# Side-chain swaps in a minibinder against a Bacteroidota thioesterase

Target thioesterase sequence: MISFIKQVEVRWSDMDPNFHLRHSVYYDWGAYLRLSFLSEHALTPAVMQQLHFGPILFREECVFKREIVFGDIVTVDVAVSKSRRDMSRWSMVHQVWKNKDTLSAVITVDGAWLDTRIRKLAVPPPNIQSVFEIIPKTENFEWTD

Starting minibinder, 64 residues: NEDEEEWRHWRFLDPDGEIVELIEPVPDEEEQEALDDAFWELIEAFADQDYDFSDASDLSDFLN

The predicted pose of the binder on its target:
Amino acid sequence: MISFIKQVEVRWSDMDPNFHLRHSVYYDWGAYLRLSFLSEHALTPAVMQQLHFGPILFREECVFKREIVFGDIVTVDVAVSKSRRDMSRWSMVHQVWKNKDTLSAVITVDGAWLDTRIRKLAVPPPNIQSVFEIIPKTENFEWTD
Amino acid sequence: NEDEEEWRHWRFLDPDGEIVELIEPVPDEEEQEALDDAFWELIEAFADQDYDFSDASDLSDFLN
């Protein structure tokens, strides 16, 4: 099974006044993982802008299991859990692990590709599809069509 | 353990194109599956309607 995992930084400024990690930080980590995968496969923001395509999300959800505190070693992954075969619409999951052994949170996103010239959902071009199809899949992955 | 609850934060685009944000306990597995299916159907509806996202100029800023 191929996995894509990154260590992410927990900064003191990421904490709210009650010393909890702000919810937006989890979603920033998710976006970082998605963008990092795409960028490492040459689908950078600049390339997406030139293609006039970009991903958009319709839902972001984070289920909290264990608190993250300053000093924790945190890793985040990415995998696709659902997709249409043309990859126009999809769902992804990010597992957030702390200290190598503790599942801290699970992030789920539902998204699609947007044609940015006309601002409508569209089937992405083949060079986006070729990168998207190699994103790791969850064990329970399913095609929706 | 009955005293332990898992909580979720979530935000999503509703059928009118408005962003909703909630913090709540995670529902049981059956309810969660139904909710996941409903969101997938909502995305399909946006696509089937050929929804125009021009009026949601800050959509990418809020949704990624």
């Amino acid at each position: 099974m191929i996995s894509f995992i990154k260590q992410v930084e927990v900064r003191w400024s990421d904490m709210d006044p009650n010393f909890h990690l702000r919810h937006s930080v989890y979603y920033d980590w998710g976006a970082y993982l998605r963008l990092s995968f795409l960028s490492e496969h040459a689908l950078t923001p600049a390339v997406m802008q030139q293609l006039h395509f970009g991903p958009i999300l319709f839902r972001e959800e984070c289920v909290f299991k264990r608190e993250i505190v300053f000093g924790d070693i945190v890793t985040v992954d990415v995998a696709v859990s659902k997709s249409r075969r043309d990859m126009s619409r999809w769902s992804m999951v990010h597992q957030v692990w702390k200290n190598k052994d503790t599942l801290s949170a699970v992030i789920t996103v539902d998204g699609a590709w947007l044609d940015t010239r006309i601002r409508k959902l569209a089937v992405p071009p083949p060079n986006i599809q070729s990168v998207f199809e190699i994103i790791p899949k969850t064990e329970n992955f399913e095609w929706t069509d | 353990n009955e005293d332990e609850e898992e909580w979720r934060h979530w935000r999503f685009l509703d059928p009118d194109g408005e962003i909703v944000e909630l913090i709540e306990p995670v529902p049981d597995e059956e309810e969660q599956e139904a909710l996941d299916d409903a969101f997938w159907e909502l995305i399909e509806a946006f696509a089937d309607q050929d929804y125009d996202f021009s009026d949601a100029s800050d959509l990418s800023d809020f949704l990624n």

The site lay along a target strand running through F58, R59, E60, E61 and F64. The binder's first strand paired with it, while a binder helix faced the target's basic R84 and R89, and the following loop reached target L114 and R119 to L121. All structures and binding outcomes were computed, not measured.

Each design was compared with the reference, the best sequence so far, beginning with the starting minibinder.

## 1. F12Q/F46E

Against the reference, F12Q/F46E was predicted to make a much poorer binder. Glutamine still lay against target R59, but glutamate at 46 lost the contact with target F58, as did binder F53. Stripping aromatic cover from that ring probably cost more than new backbone hydrogen bonds nearby returned.

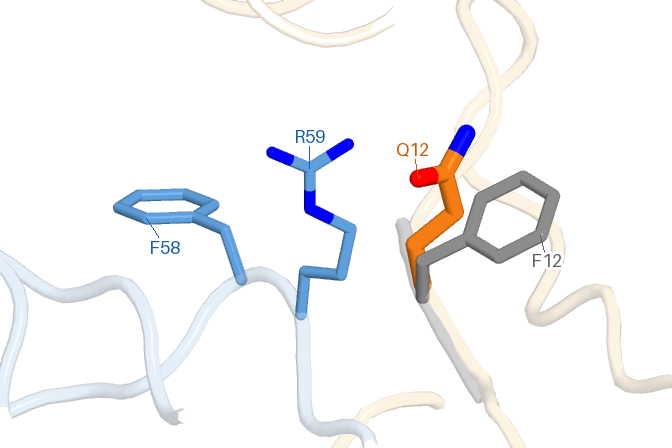
F12Q beside target F58 and R59, with the old side chain gray, the new one orange and target residues blue. Dashes in these pictures mark polar contacts in a single prediction; a bond that most other predictions lack is treated as absent in the text.

## 2. R11F/D36E

Checked in silico, R11F/D36E looked like a downgrade. Phenylalanine kept the backbone bond to target E60 but could not replace arginine's salt bridge. Glutamate at 36, although still acidic, lost the bridge to target R59. Either missing charge pair could explain the decline.

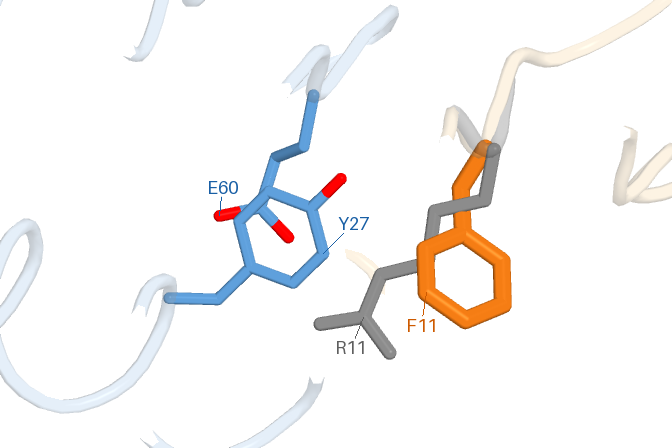
R11F with target Y27 and E60.

## 3. R8N/Q32K

In simulations, R8N/Q32K was predicted to bind about as favorably as the reference, which was retained. Asparagine traded the salt bridge with target E61 for a hydrogen bond, while lysine formed its own bridge to E61 but approached the positive target R59. These effects may have cancelled.

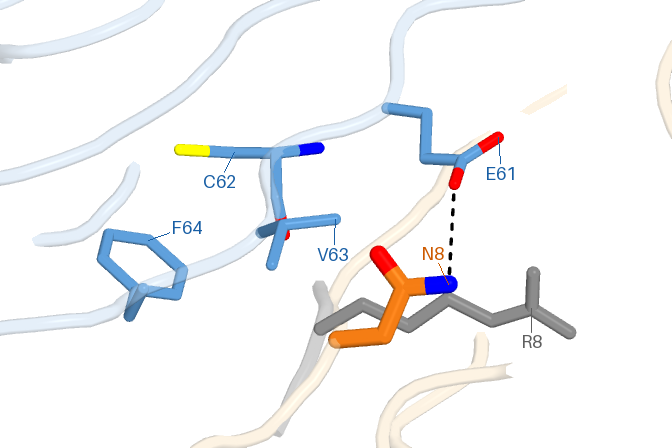
R8N with target E61, C62, V63 and F64.

## 4. E6Q/H9L

With E6Q/H9L, the binder's predicted hold was looser. Glutamine reduced the salt bridge with target K65 to a hydrogen bond. Leucine preserved the packing and backbone bonds at 9, but its hydrocarbon side chain could not reproduce histidine's hydrogen bond to target Y27.

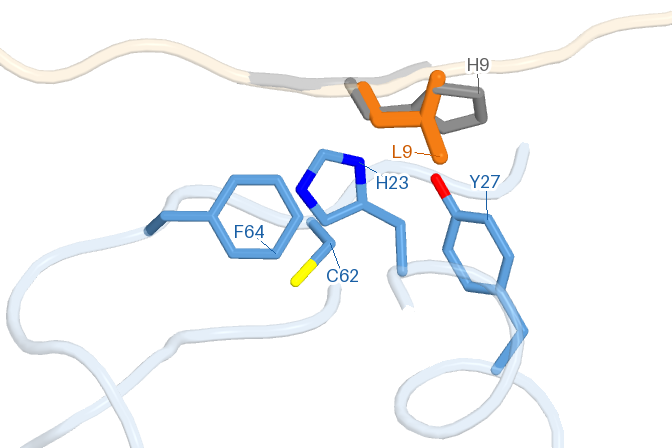
H9L with target H23, Y27, C62 and F64.

## 5. W7M/R8Q

W7M/R8Q was predicted to make a better binder and became the reference. Methionine kept the backbone bond to target F64, and glutamine still rested against target E61 and V63, though without the salt bridge to E61. No contact was gained, so the contacts did not explain the improvement, and neither swap could be credited alone.

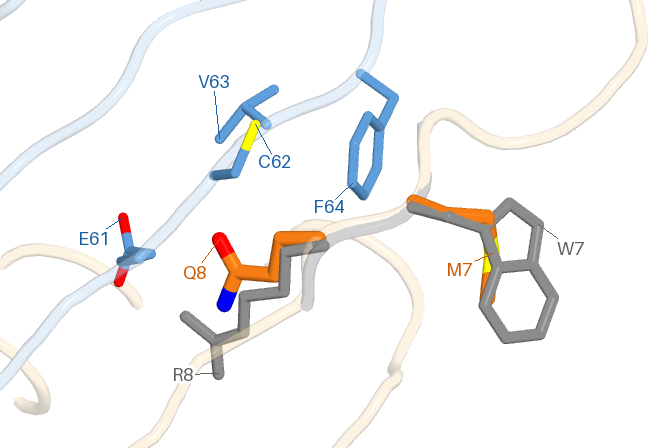
W7M and R8Q with target E61, C62, V63 and F64.

## 6. H9L/F53L

On computational evidence, H9L/F53L was a severe downgrade. The binder could not be placed reliably, leaving its new contacts unknown. Histidine had hydrogen-bonded to target Y27, and phenylalanine had nestled among target I56, F58, L114 and L121, so two separate anchors may have been disturbed at once.

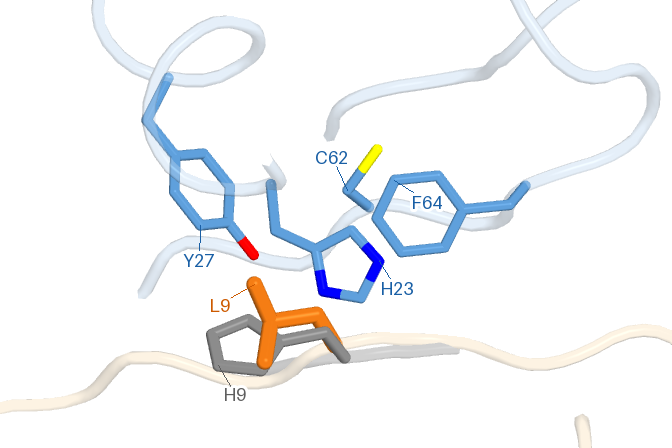
H9L and target residues H23, Y27, C62 and F64.

## 7. H9L/F12Y

The modelled H9L/F12Y variant bound far less favorably than the reference. Leucine again lacked the side-chain hydrogen bond to target Y27, while tyrosine lay against target R59 as phenylalanine had. The lost bond plausibly contributed, but the contacts did not explain why the drop was so large.

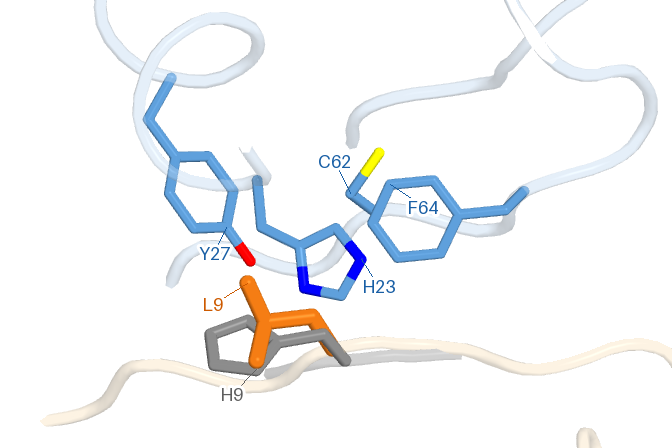
H9L alongside target H23, Y27, C62 and F64.

## 8. W10R/E44D

W10R/E44D loosened the predicted hold. Arginine maintained contact with target E61, but neighboring binder R11 stopped packing against target Y27 and E60. Glutamate at 44 had bridged both target R84 and R89, whereas aspartate, one methylene shorter, bridged only R89. Reach therefore seemed to matter as well as charge.

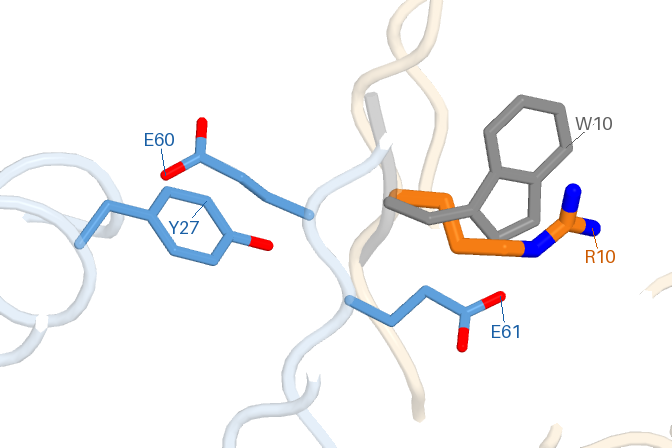
W10R with target Y27, E60 and E61.

## 9. M7L/E44G

M7L/E44G was predicted to leave the binder much poorer than the reference. Leucine retained the backbone bond to target F64. Glycine gave up both salt bridges at 44, and binder A47 lost contact with target R89. Because glycine favors flexibility, it may also have destabilized the helix.

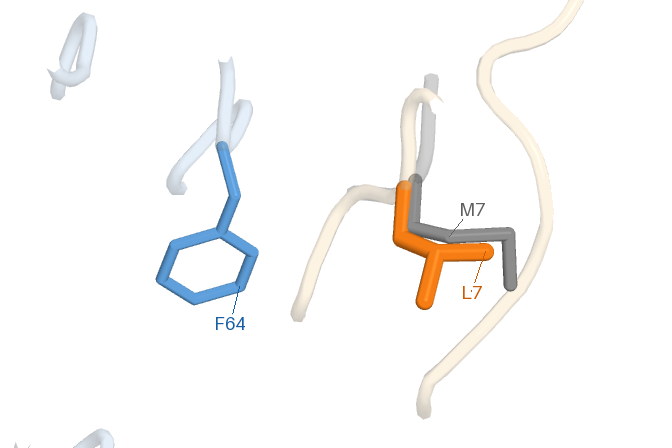
M7L with target F64.

## 10. E6Q/F53M

In silico, E6Q/F53M appeared to be a large step down. Glutamine lost the salt bridge to target K65. Methionine still touched target F58, L114 and R119, but no longer I56 or L121, suggesting that a flexible chain covered this hydrophobic patch less well than a broad ring.

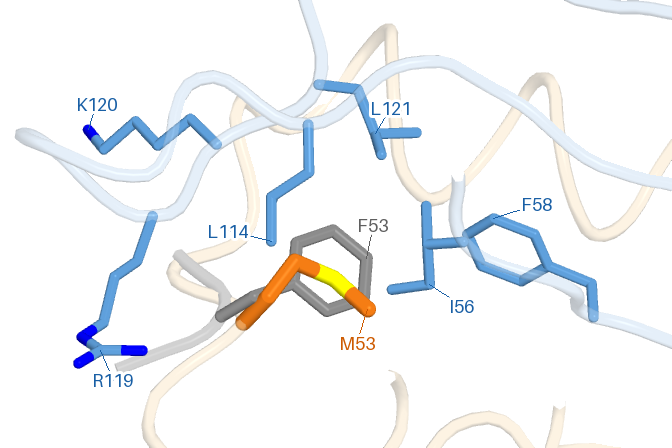
F53M with target I56, F58, L114, R119, K120 and L121.

## 11. Y51V/A56V

In complex with the target, Y51V/A56V was predicted to bind more favorably and became the reference, carrying W7M/R8Q with it. Position 51 only grazed the target before and after. Valine at 56 gained a backbone hydrogen bond to target R119, where alanine had made no lasting contact. Binder F53 added another to R119 while losing some packing, and binder F62 met target G54. As valine's side chain cannot hydrogen-bond, the pair may have acted by reshaping the loop.

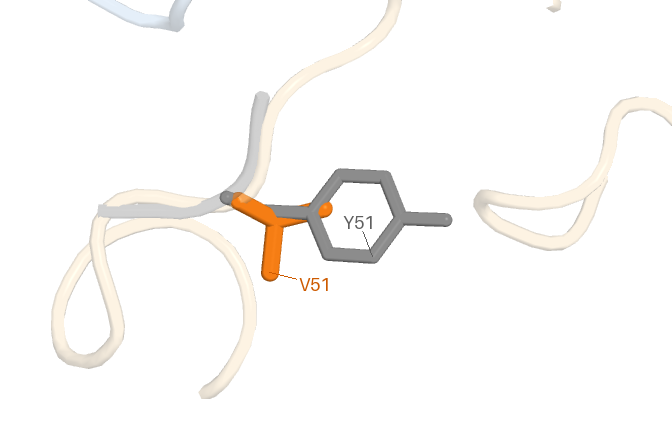
Y51V, with no target residue near enough to be drawn.

## 12. H9L/F39I

The computed hold was far looser with H9L/F39I. Leucine picked up contact with target H23 but again forfeited the side-chain bond to target Y27. Isoleucine at 39 met target D110 instead of R59, exchanging an aromatic-arginine pairing for a probably less favorable one between hydrocarbon and acid. Binder D50 also lost its bridge to target K120.

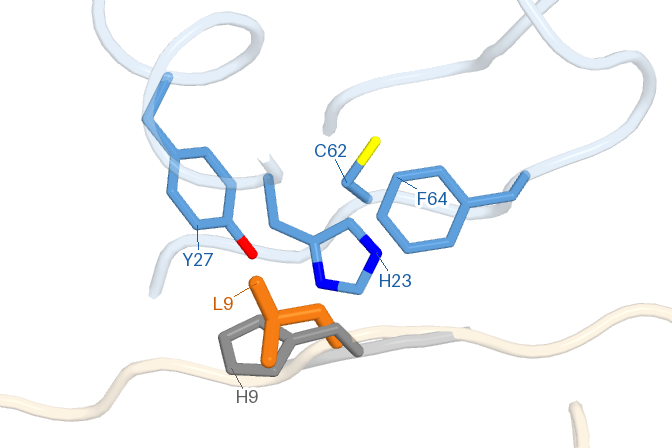
H9L near target H23, Y27, C62 and F64.

## 13. M7E/V51A

Relative to the reference, M7E/V51A was expected to give a much weaker binder. Glutamate kept the backbone bond to target F64, and alanine, like valine, hardly reached the target. Binder L13 replaced F12 against target F58, and binder F53 regained target I56. These small shifts left the large decline unexplained.

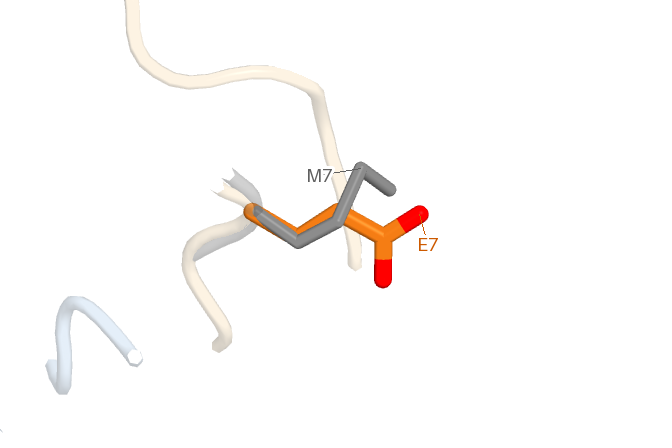
M7E, with no target residue within drawing distance.

## 14. R11Q/L35V

Assessed computationally, R11Q/L35V looked like a major downgrade. Glutamine hydrogen-bonded to target E60 but lost arginine's salt bridge and packing there. Position 35 gave up only a glancing contact with target E61. Together with design 2, this suggested a preference for positive charge at 11, although neither design isolated it.

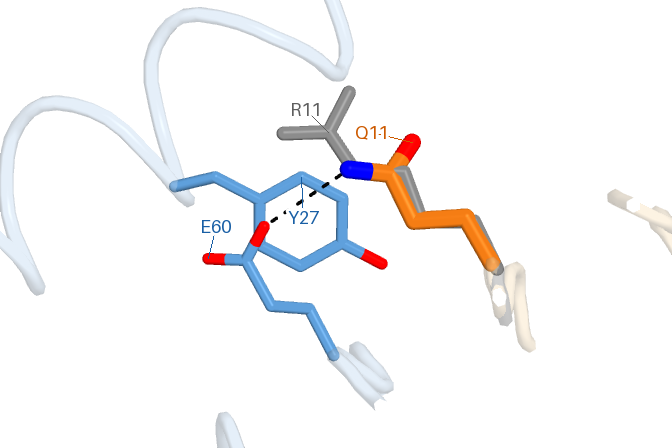
R11Q with target Y27 and E60.

## 15. W10R/E44D

Modelled on the updated reference, W10R/E44D bound far less favorably. As in design 8, arginine kept contact with target E61, aspartate lost the bridge to target R84, and binder I43 parted from target D110. A new hydrogen bond from binder W40 to target S91 apparently could not compensate.

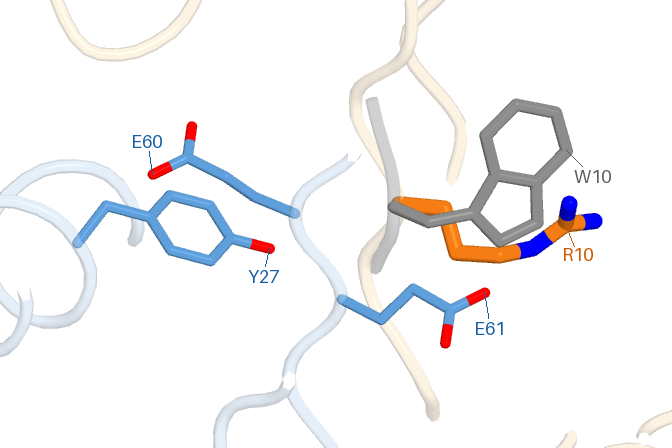
W10R beside target Y27, E60 and E61.

## 16. D61F/L63K

D61F/L63K left the predicted grip much looser. Phenylalanine gained packing against target L38, W90 and M92 but sacrificed the salt bridge to target R34. Lysine abandoned leucine's contacts with target G54 and L114, and binder F62 also left G54. Charge probably suited that nonpolar surface poorly.

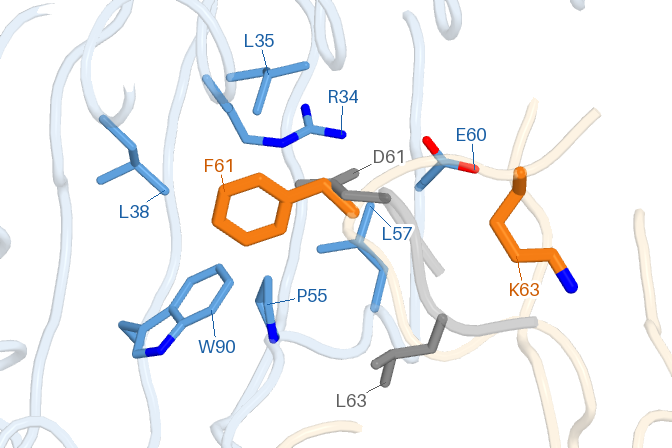
D61F and L63K with target R34, L35, L38, P55, L57, E60 and W90.

## What the target wanted from a binder

The best design was design 11, carrying W7M/R8Q/Y51V/A56V. It was predicted to bind far better than the start, with a confidently modelled interface.

Final sequence: NEDEEEMQHWRFLDPDGEIVELIEPVPDEEEQEALDDAFWELIEAFADQDVDFSDVSDLSDFLN

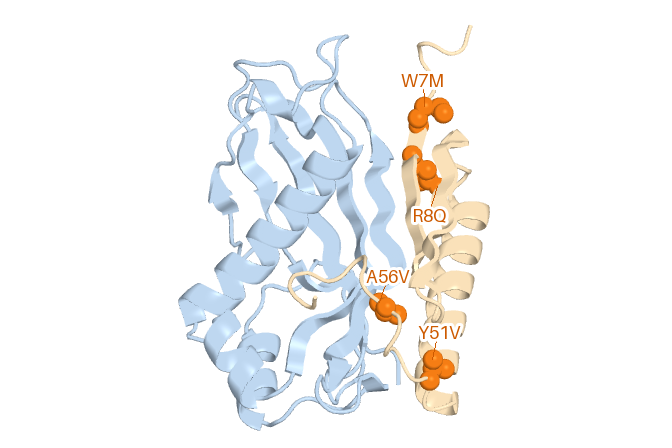
The final complex, with the target pale blue, the binder pale orange and side chains differing from the start as orange spheres.

Because swaps came in pairs, preferences at single positions remained inferences. The predictions favored a binder strand paired through the backbones of positions 7, 9, 11 and 13, with histidine at 9 for target Y27, arginine at 11 for target E60 and an adjacent acid at 6 for target K65. In the binder helix, they favored aromatic rings at 39 and 46, aspartate at 36 for target R59, and glutamate at 44 to span target R84 and R89.

Beyond the helix, they favored phenylalanine at 53 and leucine at 63 against nonpolar surface, and aspartate at 61 opposite target R34. Binder M7 with Q8, and V51 with V56, were favored as pairs. The changes to avoid, on these predictions, were leucine at 9, loss of charge at 11, a shorter side chain at 44 and removal of the rings covering target F58.